An aspartate in the Asp-Thr-Gly motif, the catalytic signature of its family, marked the binding site on this target, a clan AA aspartic protease from Bacteroidota. Nothing here was measured: the structures and the effects on binding were a prediction model's presumably sensible estimates.

Target sequence: MIKSTRIPLQLIELEDSSFHIMIEARFKRTKGNLIIDTGASKTVLDYTFGKKIASSVKKIKEQNSSGINAMITDSHLAIIPSLVVGRLKIENYSCVLLDLSHVNALYQKYCDKSIAGLIGSDFLVLYQAIIDYEKKSMKLTLPDTKVLTK

Starting binder sequence: MSRAERRERFERYKRAFFRDLDEVRRRVDAAFAKTDDELIPFLALFDEIDRKFLPPAPSQFSDADVIALLSRHAMMKAEVIELVARRQ

This is the structural model for those sequences.
Amino acid sequence: MIKSTRIPLQLIELEDSSFHIMIEARFKRTKGNLIIDTGASKTVLDYTFGKKIASSVKKIKEQNSSGINAMITDSHLAIIPSLVVGRLKIENYSCVLLDLSHVNALYQKYCDKSIAGLIGSDFLVLYQAIIDYEKKSMKLTLPDTKVLTK
Amino acid sequence: MSRAERRERFERYKRAFFRDLDEVRRRVDAAFAKTDDELIPFLALFDEIDRKFLPPAPSQFSDADVIALLSRHAMMKAEVIELVARRQ
């Protein structure tokens, strides 16, 4: 038997009849709003938000042509100990952190909620998402093996 | 400047920005697909492109267009960050 969870979507109307969709997630005791972007491949959390709820954060460096590691602007990989979306529970979620403050500031002109991140197709495909604009909800398929590993 | 001129300016800006980003992404994909020994500082190349194009010209572009552009850019950068991180 396939188990699923269904969660509410909030529609955000932007300029020129542009509609974006948002869900609420929980990071242990902290709530965060995530924009759903089916046109993008990778899920990202905002750096300021993600730093508060991550169990570890690693700044990514590259060796430049002179052999010296260069500081790469706001390029961090984090481990998020708990990510909950409806009944979907994900432990030790690996995620990129990037500075989304400009994106967040623009969204705040159109809704009264701050944006913690962007959900891409990596997440949506993995959990077989169904986006239902009629019911204003999203259905996610729960993994067959419960998250009994820590 | 008319609305039509602003729209055309945005489309040119977007095409130029993503042409450069897509080229770096193609090089990343090629390098990782073939187990290439060449060390290329892909994130530094993204930073160079960011300095050339960001921030988008304020007030010349609609908020929806800027959101879509910045979101796509962030997610492309995140893909490369994860690939680079796996080699460390």
């Amino acid at each position: 038997m396939i188990k699923s969870t269904r969660i509410p979507l909030q529609l955000i109307e932007l300029e020129d009849s542009s509609f974006h969709i948002m869900i609420e997630a929980r990071f242990k005791r902290t709530k965060g709003n995530l924009i759903i972007d089916t046109g993008a491949s990778k899920t990202v959390l905002d750096y300021t938000f993600g730093k508060k709820i991550a169990s570890s954060v690693k700044k990514i460096k590259e060796q430049n042509s002179s052999g010296i590691n260069a500081m790469i602007t706001d390029s961090h990989l984090a481990i998020i100990p708990s990510l909950v979306v409806g009944r979907l529970k994900i432990e030790n979620y690996s995620c990129v952190l990037l500075d989304l403050s400009h994106v967040n500031a623009l969204y705040q002109k159109y809704c009264d909620k701050s944006i913690a991140g962007l959900i891409g197709s990596d997440f949506l495909v993995l959990y077989q998402a169904i986006i239902d604009y009629e019911k204003k909800s999203m259905k996610l398929t729960l993994p067959d093996t419960k998250v009994l590993t820590k | 400047m008319s609305r039509a001129e602003r729209r055309e300016r945005f489309e040119r800006y977007k095409r130029a920005f993503f042409r450069d980003l897509d080229e770096v992404r193609r090089r990343v994909d090629a390098a990782f697909a073939k187990t290439d020994d060449e060390l290329i500082p892909f994130l530094a190349l993204f930073d160079e492109i960011d300095r050339k194009f960001l921030p988008p010209a304020p007030s010349q572009f609609s908020d929806a267009d800027v959101i879509a552009l910045l979101s796509r850019h962030a997610m492309m950068k995140a893909e490369v960050i994860e690939l680079v991180a796996r080699r460390q």

The 88-residue minibinder laid its third helix across the site, while its second helix met the target loop around Glu62. Each candidate was made from, and compared with, the best design so far, called the incumbent. Residues below belong to the binder unless marked as the target's.

## Candidate 1

D47S/L70M/M75Q replaced a peripheral aspartate, a leucine resting on target Val103, and a methionine lying against target Ala40, Lys42 and Leu118. The modelled interface deteriorated. Gln75 hydrogen-bonded to target Ser41 but left target Lys42 and Leu118, and the second helix lost backbone bonds to target Glu62. A polar bond may have been a poor exchange for methionine's packing.

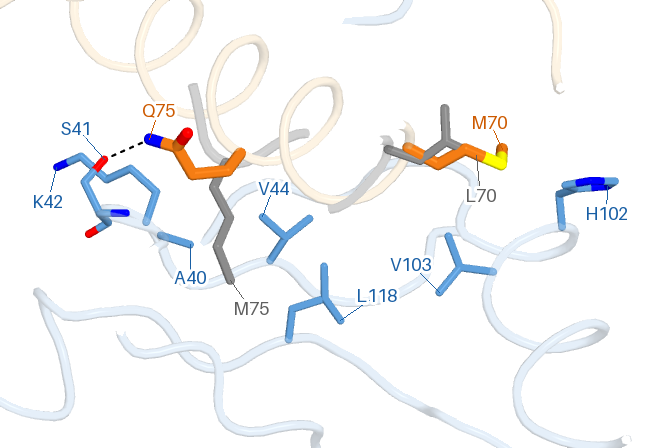
M75Q and L70M near target Ala40, Ser41 and Val103, with old side chains gray, new ones orange and target residues blue. Each close-up shows one of several predicted models, with close polar atoms joined by dashes; the text counts only contacts that most of the models share.

## Candidate 2

Before F42W/K77R/A78D, the Phe42 backbone bonded to target Glu62, Lys77 touched target Leu98, and Ala78 sat against target Lys42 and Val96. The mutations were predicted to impair binding severely. The binder could no longer be placed reliably. Burying a charge at position 78 was a plausible cause, though not an isolated one.

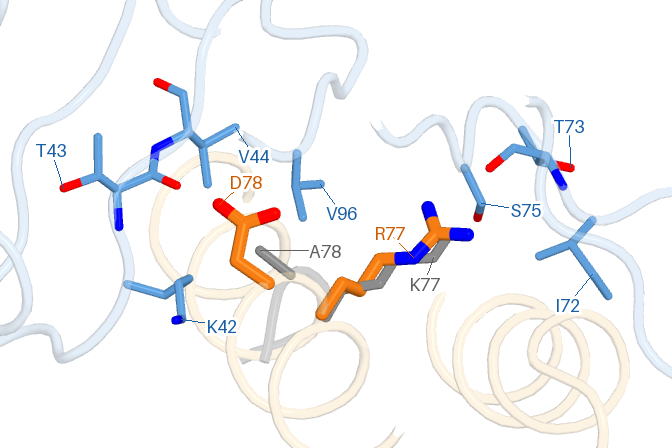
A78D and K77R, laid onto the incumbent's pose, near target Lys42, Val44 and Val96.

## Candidate 3

A44G/D47G/L70M altered Ala44, whose backbone bonded to target Glu62, the marginal Asp47, and Leu70 on target Val103. The set was predicted to impair binding. Gly44 kept its bond, Gly47 had no lasting contact, and Met70 moved to target His102. Two nearby glycines may have loosened the second helix.

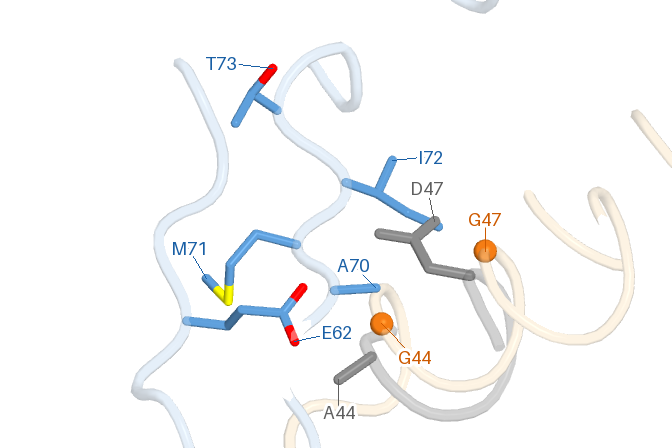
A44G and D47G beside target Glu62, Met71 and Thr73.

## Candidate 4

In S62K/D63W/L70D/A74W, the best-connected residue replaced was Asp63, which formed a salt bridge with target Lys109 and hydrogen bonds with target Tyr110 and Glu15. The modelled interface deteriorated sharply. Both tryptophans found hydrophobic partners, but the salt bridge and tyrosine bond vanished, and Asp70 brought charge against target Val103. The added bulk apparently could not offset these costs.

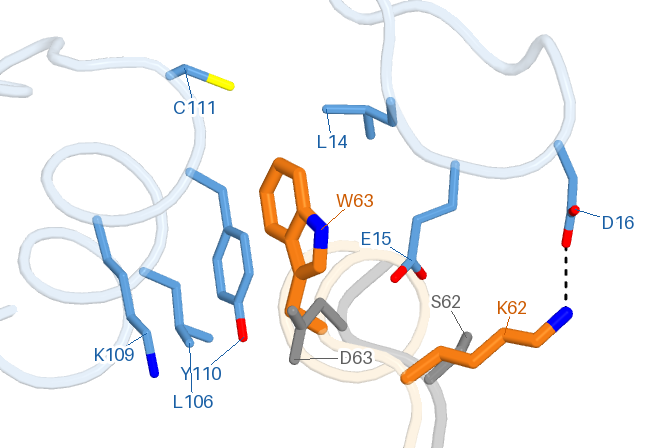
D63W and S62K among target Glu15, Asp16, Lys109 and Tyr110.

## Candidate 5

D50E/P55E/I81V changed two residues without steady target contact and shortened Ile81, which touched target Ser75, Val96 and Leu98. This combination was predicted to improve binding and became the incumbent. Val81 lay against target Ile60 and Val96, Val84 also reached target Ile60, and Arg72 bonded to the backbone of target Gly39. The third helix may have seated better, although no single mutation could take the credit.

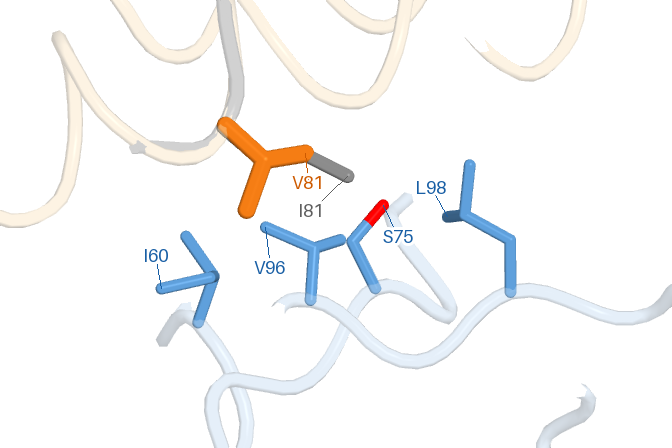
I81V among target Ile60, Ser75, Val96 and Leu98.

## Candidate 6

I40A/A64P/V81I acted on Ile40, against target Ile60 and Lys61; Ala64, against target Leu14; and Val81, against target Ile60 and Val96. Predicted binding was essentially unchanged. Ala40 largely withdrew, Pro64 added target Glu15 and Ser18, and Ile81 regained its former partners. Gains and losses may have cancelled.

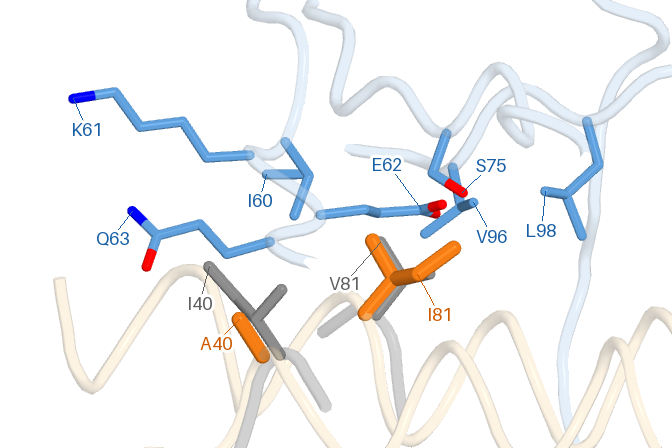
V81I and I40A near target Ile60, Lys61 and Val96.

## Candidate 7

E38K/L43M/S62R/A78Q changed three residues with little or no contact, plus Ala78, nestled against target Lys42, Val44 and Val96. A large deterioration of the modelled interface followed. Gln78 kept the same neighbours, but the binder shifted, separating Asp63 from target Leu106 and Met75 from target Lys42. The longer side chain probably acted as a wedge.

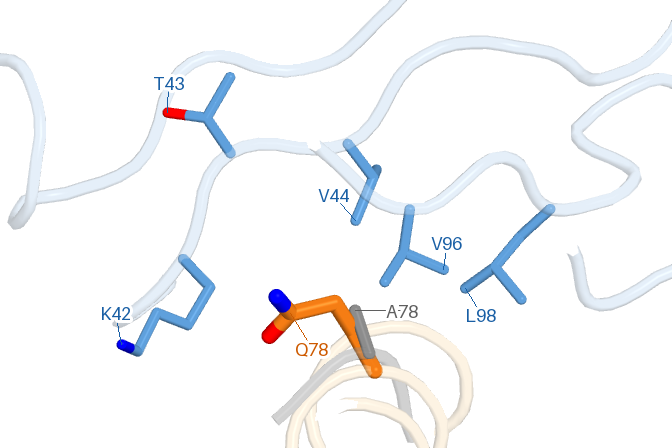
A78Q facing target Lys42, Val44 and Val96.

## Candidate 8

I40A/L70M/V81I replaced Ile40 and Val81, both on target Ile60, and Leu70, on target His102 and Val103. The modelled interface held level. Ala40 only grazed the target, Met70 kept leucine's partners, and Ile81 traded target Ile60 for target Ser75 and Leu98. Position 81 again seemed to accept either branched side chain.

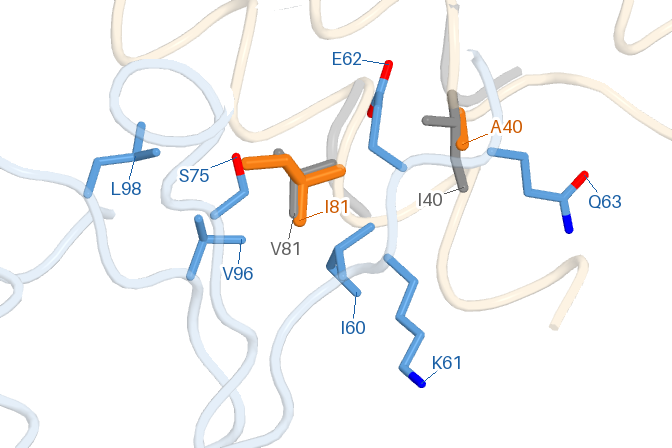
V81I and I40A with target Ile60, Ser75 and Leu98.

## Candidate 9

P41E/A64L/E82D involved the non-contacting Pro41, Ala64 on target Leu14, and Glu82, salt-bridged to target Lys42. Little change in binding was predicted. Leu64 reached target Ser18 and His20, while Asp82 preserved the salt bridge. This suggested spare room at position 64 and tolerance for a shorter acid at 82.

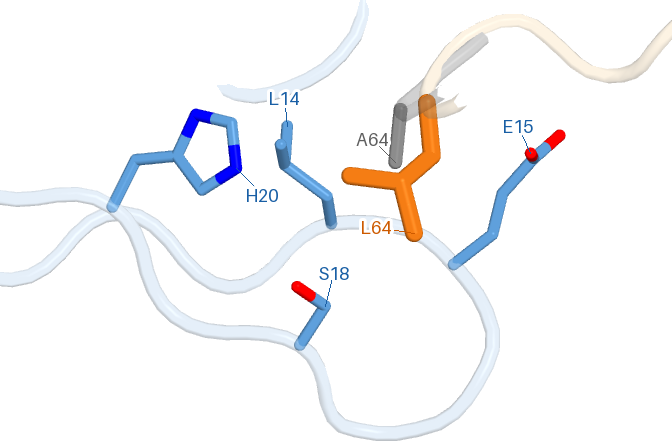
A64L beside target Leu14, Glu15, Ser18 and His20.

## Candidate 10

I67Y/V81K/E82N replaced Ile67, on target Leu106 and Tyr107; Val81, on target Ile60 and Val96; and the acid paired with target Lys42. It was predicted to impair binding greatly. Tyr67 hydrogen-bonded to the target's catalytic Asp37, but Asn82 lost the salt bridge and Lys81 carried charge into a largely hydrophobic patch. Either cost could have outweighed the new bond.

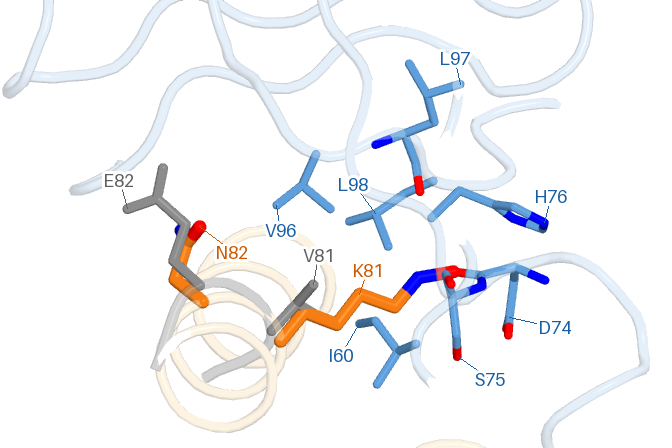
V81K and E82N near target Ile60, Asp74 and Val96.

## Candidate 11

P41L/L70I/A74S changed the free Pro41, Leu70 on target His102 and Val103, and Ala74, which brushed target Leu98 and Leu100. The modelled interface deteriorated. All three positions kept their previous contact patterns, which therefore offered no explanation.

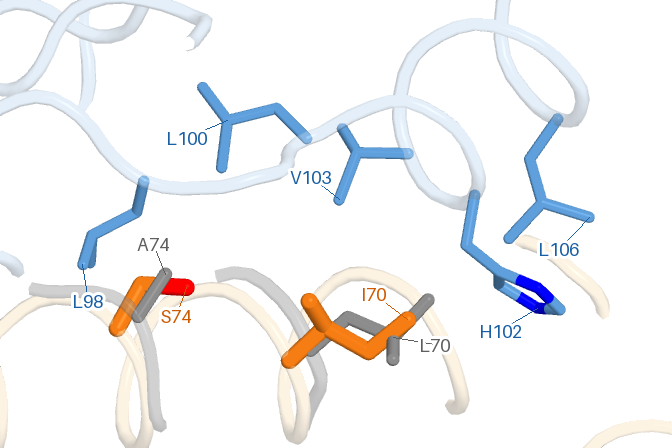
L70I and A74S near target Leu98, Leu100, His102 and Val103.

## Candidate 12

Before I40M/L43E/I67V, Ile40 touched target Ile60 and Lys61, Leu43 skimmed target Ile60 and Thr73, and Ile67 met target Leu106 and Tyr107. Predicted binding stayed about the same. Met40 lost packing, whereas Glu43 gained hydrogen bonds, including one to target Thr73, but approached the like-charged target Asp74. These effects perhaps balanced, and Val67 retained both partners.

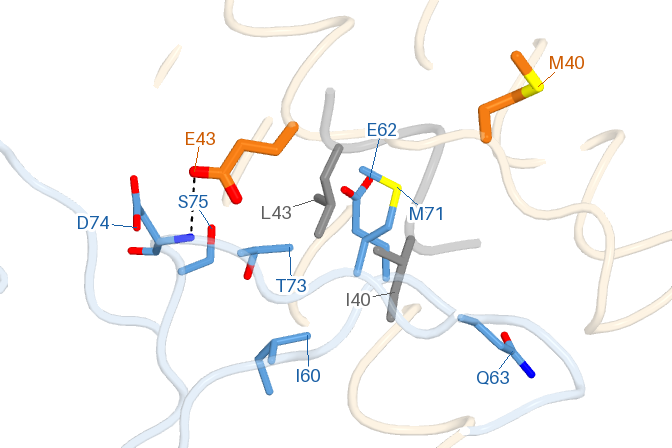
L43E and I40M near target Glu62, Thr73 and Asp74.

## Candidate 13

L43K/A64V/K77W altered the loosely engaged Leu43, Ala64 on target Leu14, and Lys77 on target Leu98. The modelled interface deteriorated markedly. Trp77 added contacts with target Ile72 and Ser75, but the binder moved and Arg72 lost its bond to target Gly39. Since position 64 had tolerated larger residues, the bulky Trp77 or charged Lys43 seemed likelier causes.

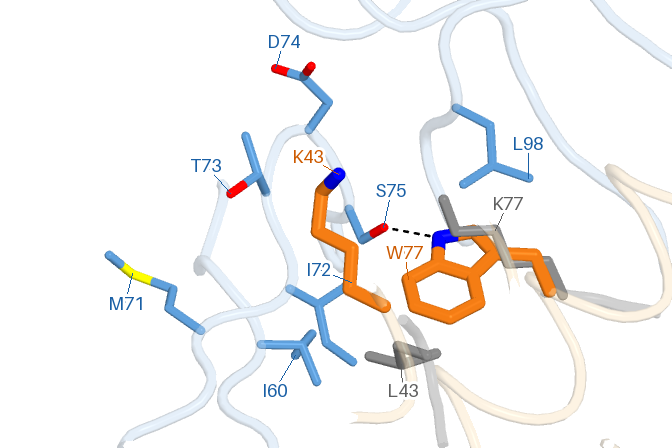
K77W and L43K among target Ile72, Ser75 and Leu98.

## Candidate 14

P41K/L43Y/K77R changed two barely involved residues and Lys77, the neighbour of target Leu98. The trio was predicted to impair binding strongly. Arg77 added a hydrogen bond to target Thr73, Tyr43 found no stable partner, and Arg72 again released target Gly39. These modest changes did not readily explain so large an effect.

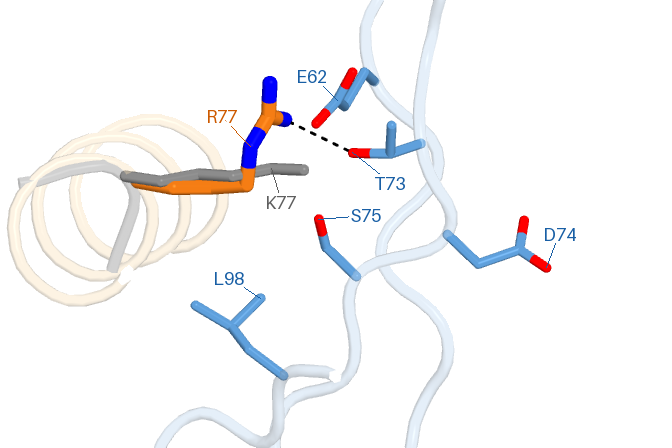
K77R beside target Glu62, Thr73 and Leu98.

## Candidate 15

Of the residues changed by E38D/I40T/A44G/P58Q, only Ile40 had steady contacts, with target Ile60 and Lys61. The modelled interface improved, and all four mutations passed into the new incumbent. Thr40 lay against target Lys61 and Glu62, Gly44 and Gln58 made glancing contacts, and Glu82 regained target Val96. Threonine may have suited the polar loop, but its contribution was not isolated.

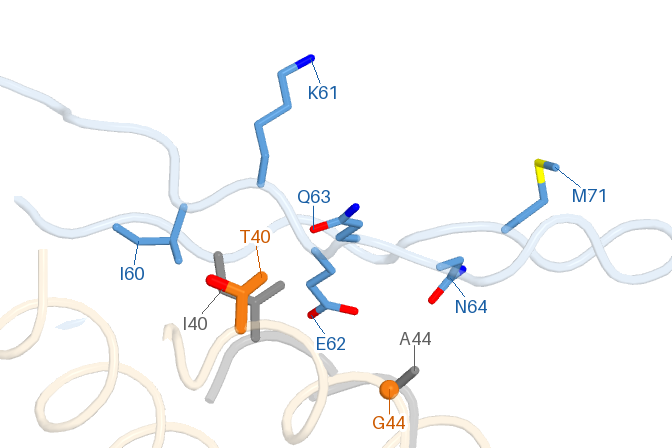
I40T and A44G along target Lys61, Glu62 and Asn64.

## Candidate 16

E8A/E23D/A30E fell in the first helix, at positions without steady target contact. Predicted binding hardly moved. The new residues were equally unengaged, presumably because this helix lay outside the interface.

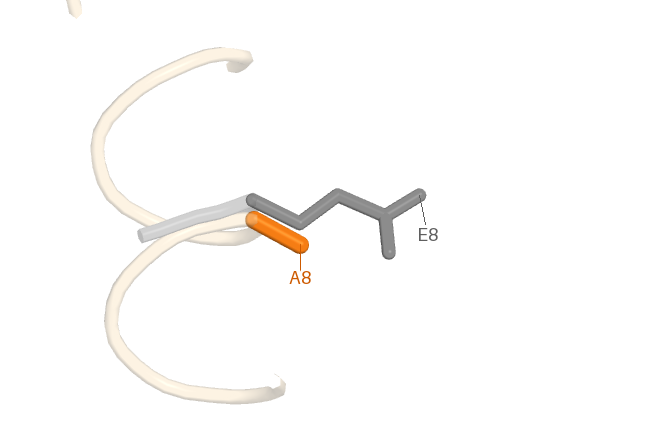
E8A, with no target residue close enough to draw.

## Candidate 17

D63S/R72I/A78R/E79P replaced Asp63, paired with target Lys109; Arg72, now only brushing target Gly39 and Ala40; Ala78, against target Lys42, Val44 and Val96; and Glu79, bonded to target Ser41. It was predicted to impair binding drastically, and no dependable pose emerged. Crowding at 78, a helix-breaking proline and the loss of the acid at 63 could each have contributed.

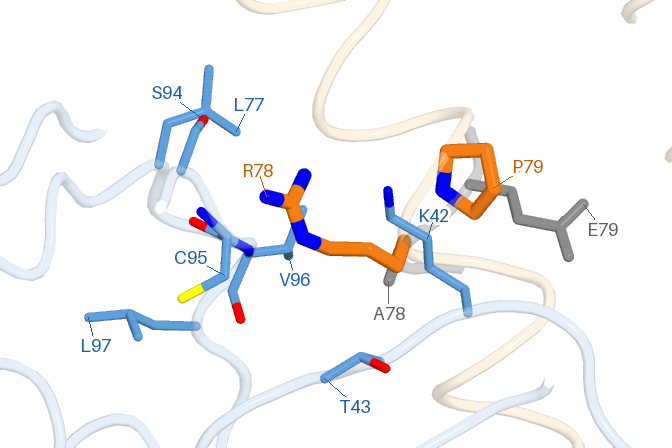
A78R and E79P, laid onto the incumbent's pose, near target Lys42 and Val96.

## Candidate 18

D47R/Q58W/L70I/E79S changed Asp47, near the like-charged target Glu62; Gln58 and Leu70, by target His102; and Glu79, bonded to target Ser41. The modelled interface was about as good as before. Arg47 formed a salt bridge with target Glu62, possibly offsetting the hydrogen bond lost at 79. Ile70 kept leucine's contacts, and Trp58 made no steady ones.

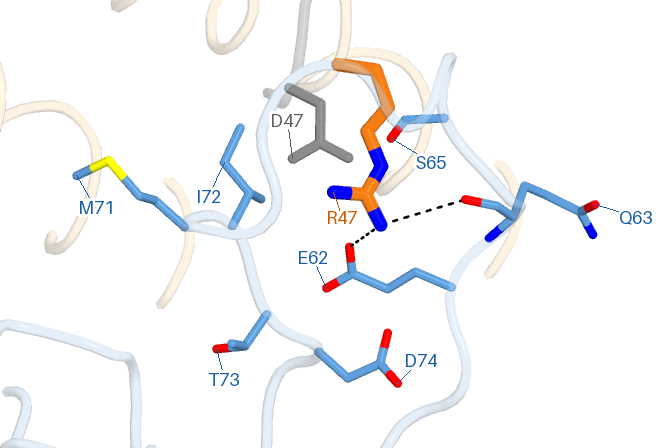
D47R near target Glu62, Met71 and Asp74.

## Candidate 19

P41T/I67W/A74L/M75K replaced two lightly touching residues, Ile67 on target Leu106 and Tyr107, and Met75 on target Asp37, Ala40, Lys42 and Leu118. The mutations were predicted to impair binding. Trp67 and Leu74 found new packing, but Lys75 touched only target Ala40 and Ser41. As with glutamine, a polar tip seemed unable to fill methionine's place.

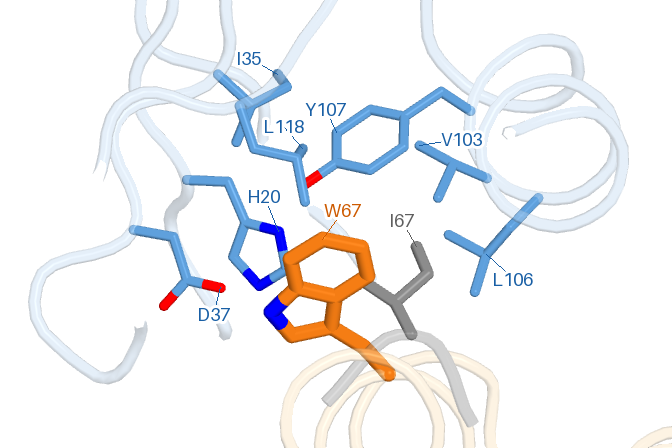
I67W among target His20, Val103, Tyr107 and Leu118.

## The resulting design

Candidate 15 remained the best design, carrying E38D/I40T/A44G/D50E/P55E/P58Q/I81V, and was predicted to bind better than the start.

Final sequence: MSRAERRERFERYKRAFFRDLDEVRRRVDAAFAKTDDDLTPFLGLFDEIERKFLEPAQSQFSDADVIALLSRHAMMKAEVVELVARRQ

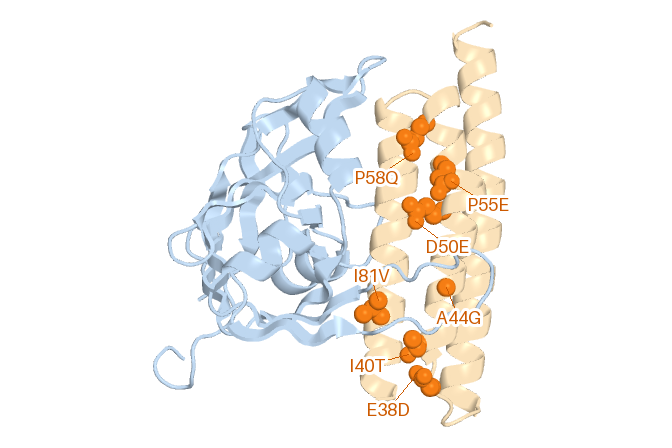
The final complex, with the target pale blue, the binder pale orange and side chains that differ from the start as orange spheres.

The predictions favored a closely fitted third helix with a hydrophobic middle and an acid toward each end. Val66 and Ile67 covered target Leu106, Leu70 met target His102 and Val103, and Met75 reached target Leu118 beside target Asp37. A small Ala78 and either valine or isoleucine at 81 faced target Val96. Asp63 paired with target Lys109, and glutamate or aspartate at 82 with target Lys42. Lys77 lay on target Leu98 and, in the final model, formed a salt bridge with target Glu62.

Because mutations always came in groups, the warnings remained inferences. The predictions disfavored candidates that enlarged Ala78, replaced Asp63, Ala74 or Lys77, or put polar or charged side chains at 70, 75 or 81. They allowed more freedom at positions 40 and 64 and in the first helix. Overall, they favored adjusting the second helix and its surroundings while preserving the chemistry of the third helix's contact face.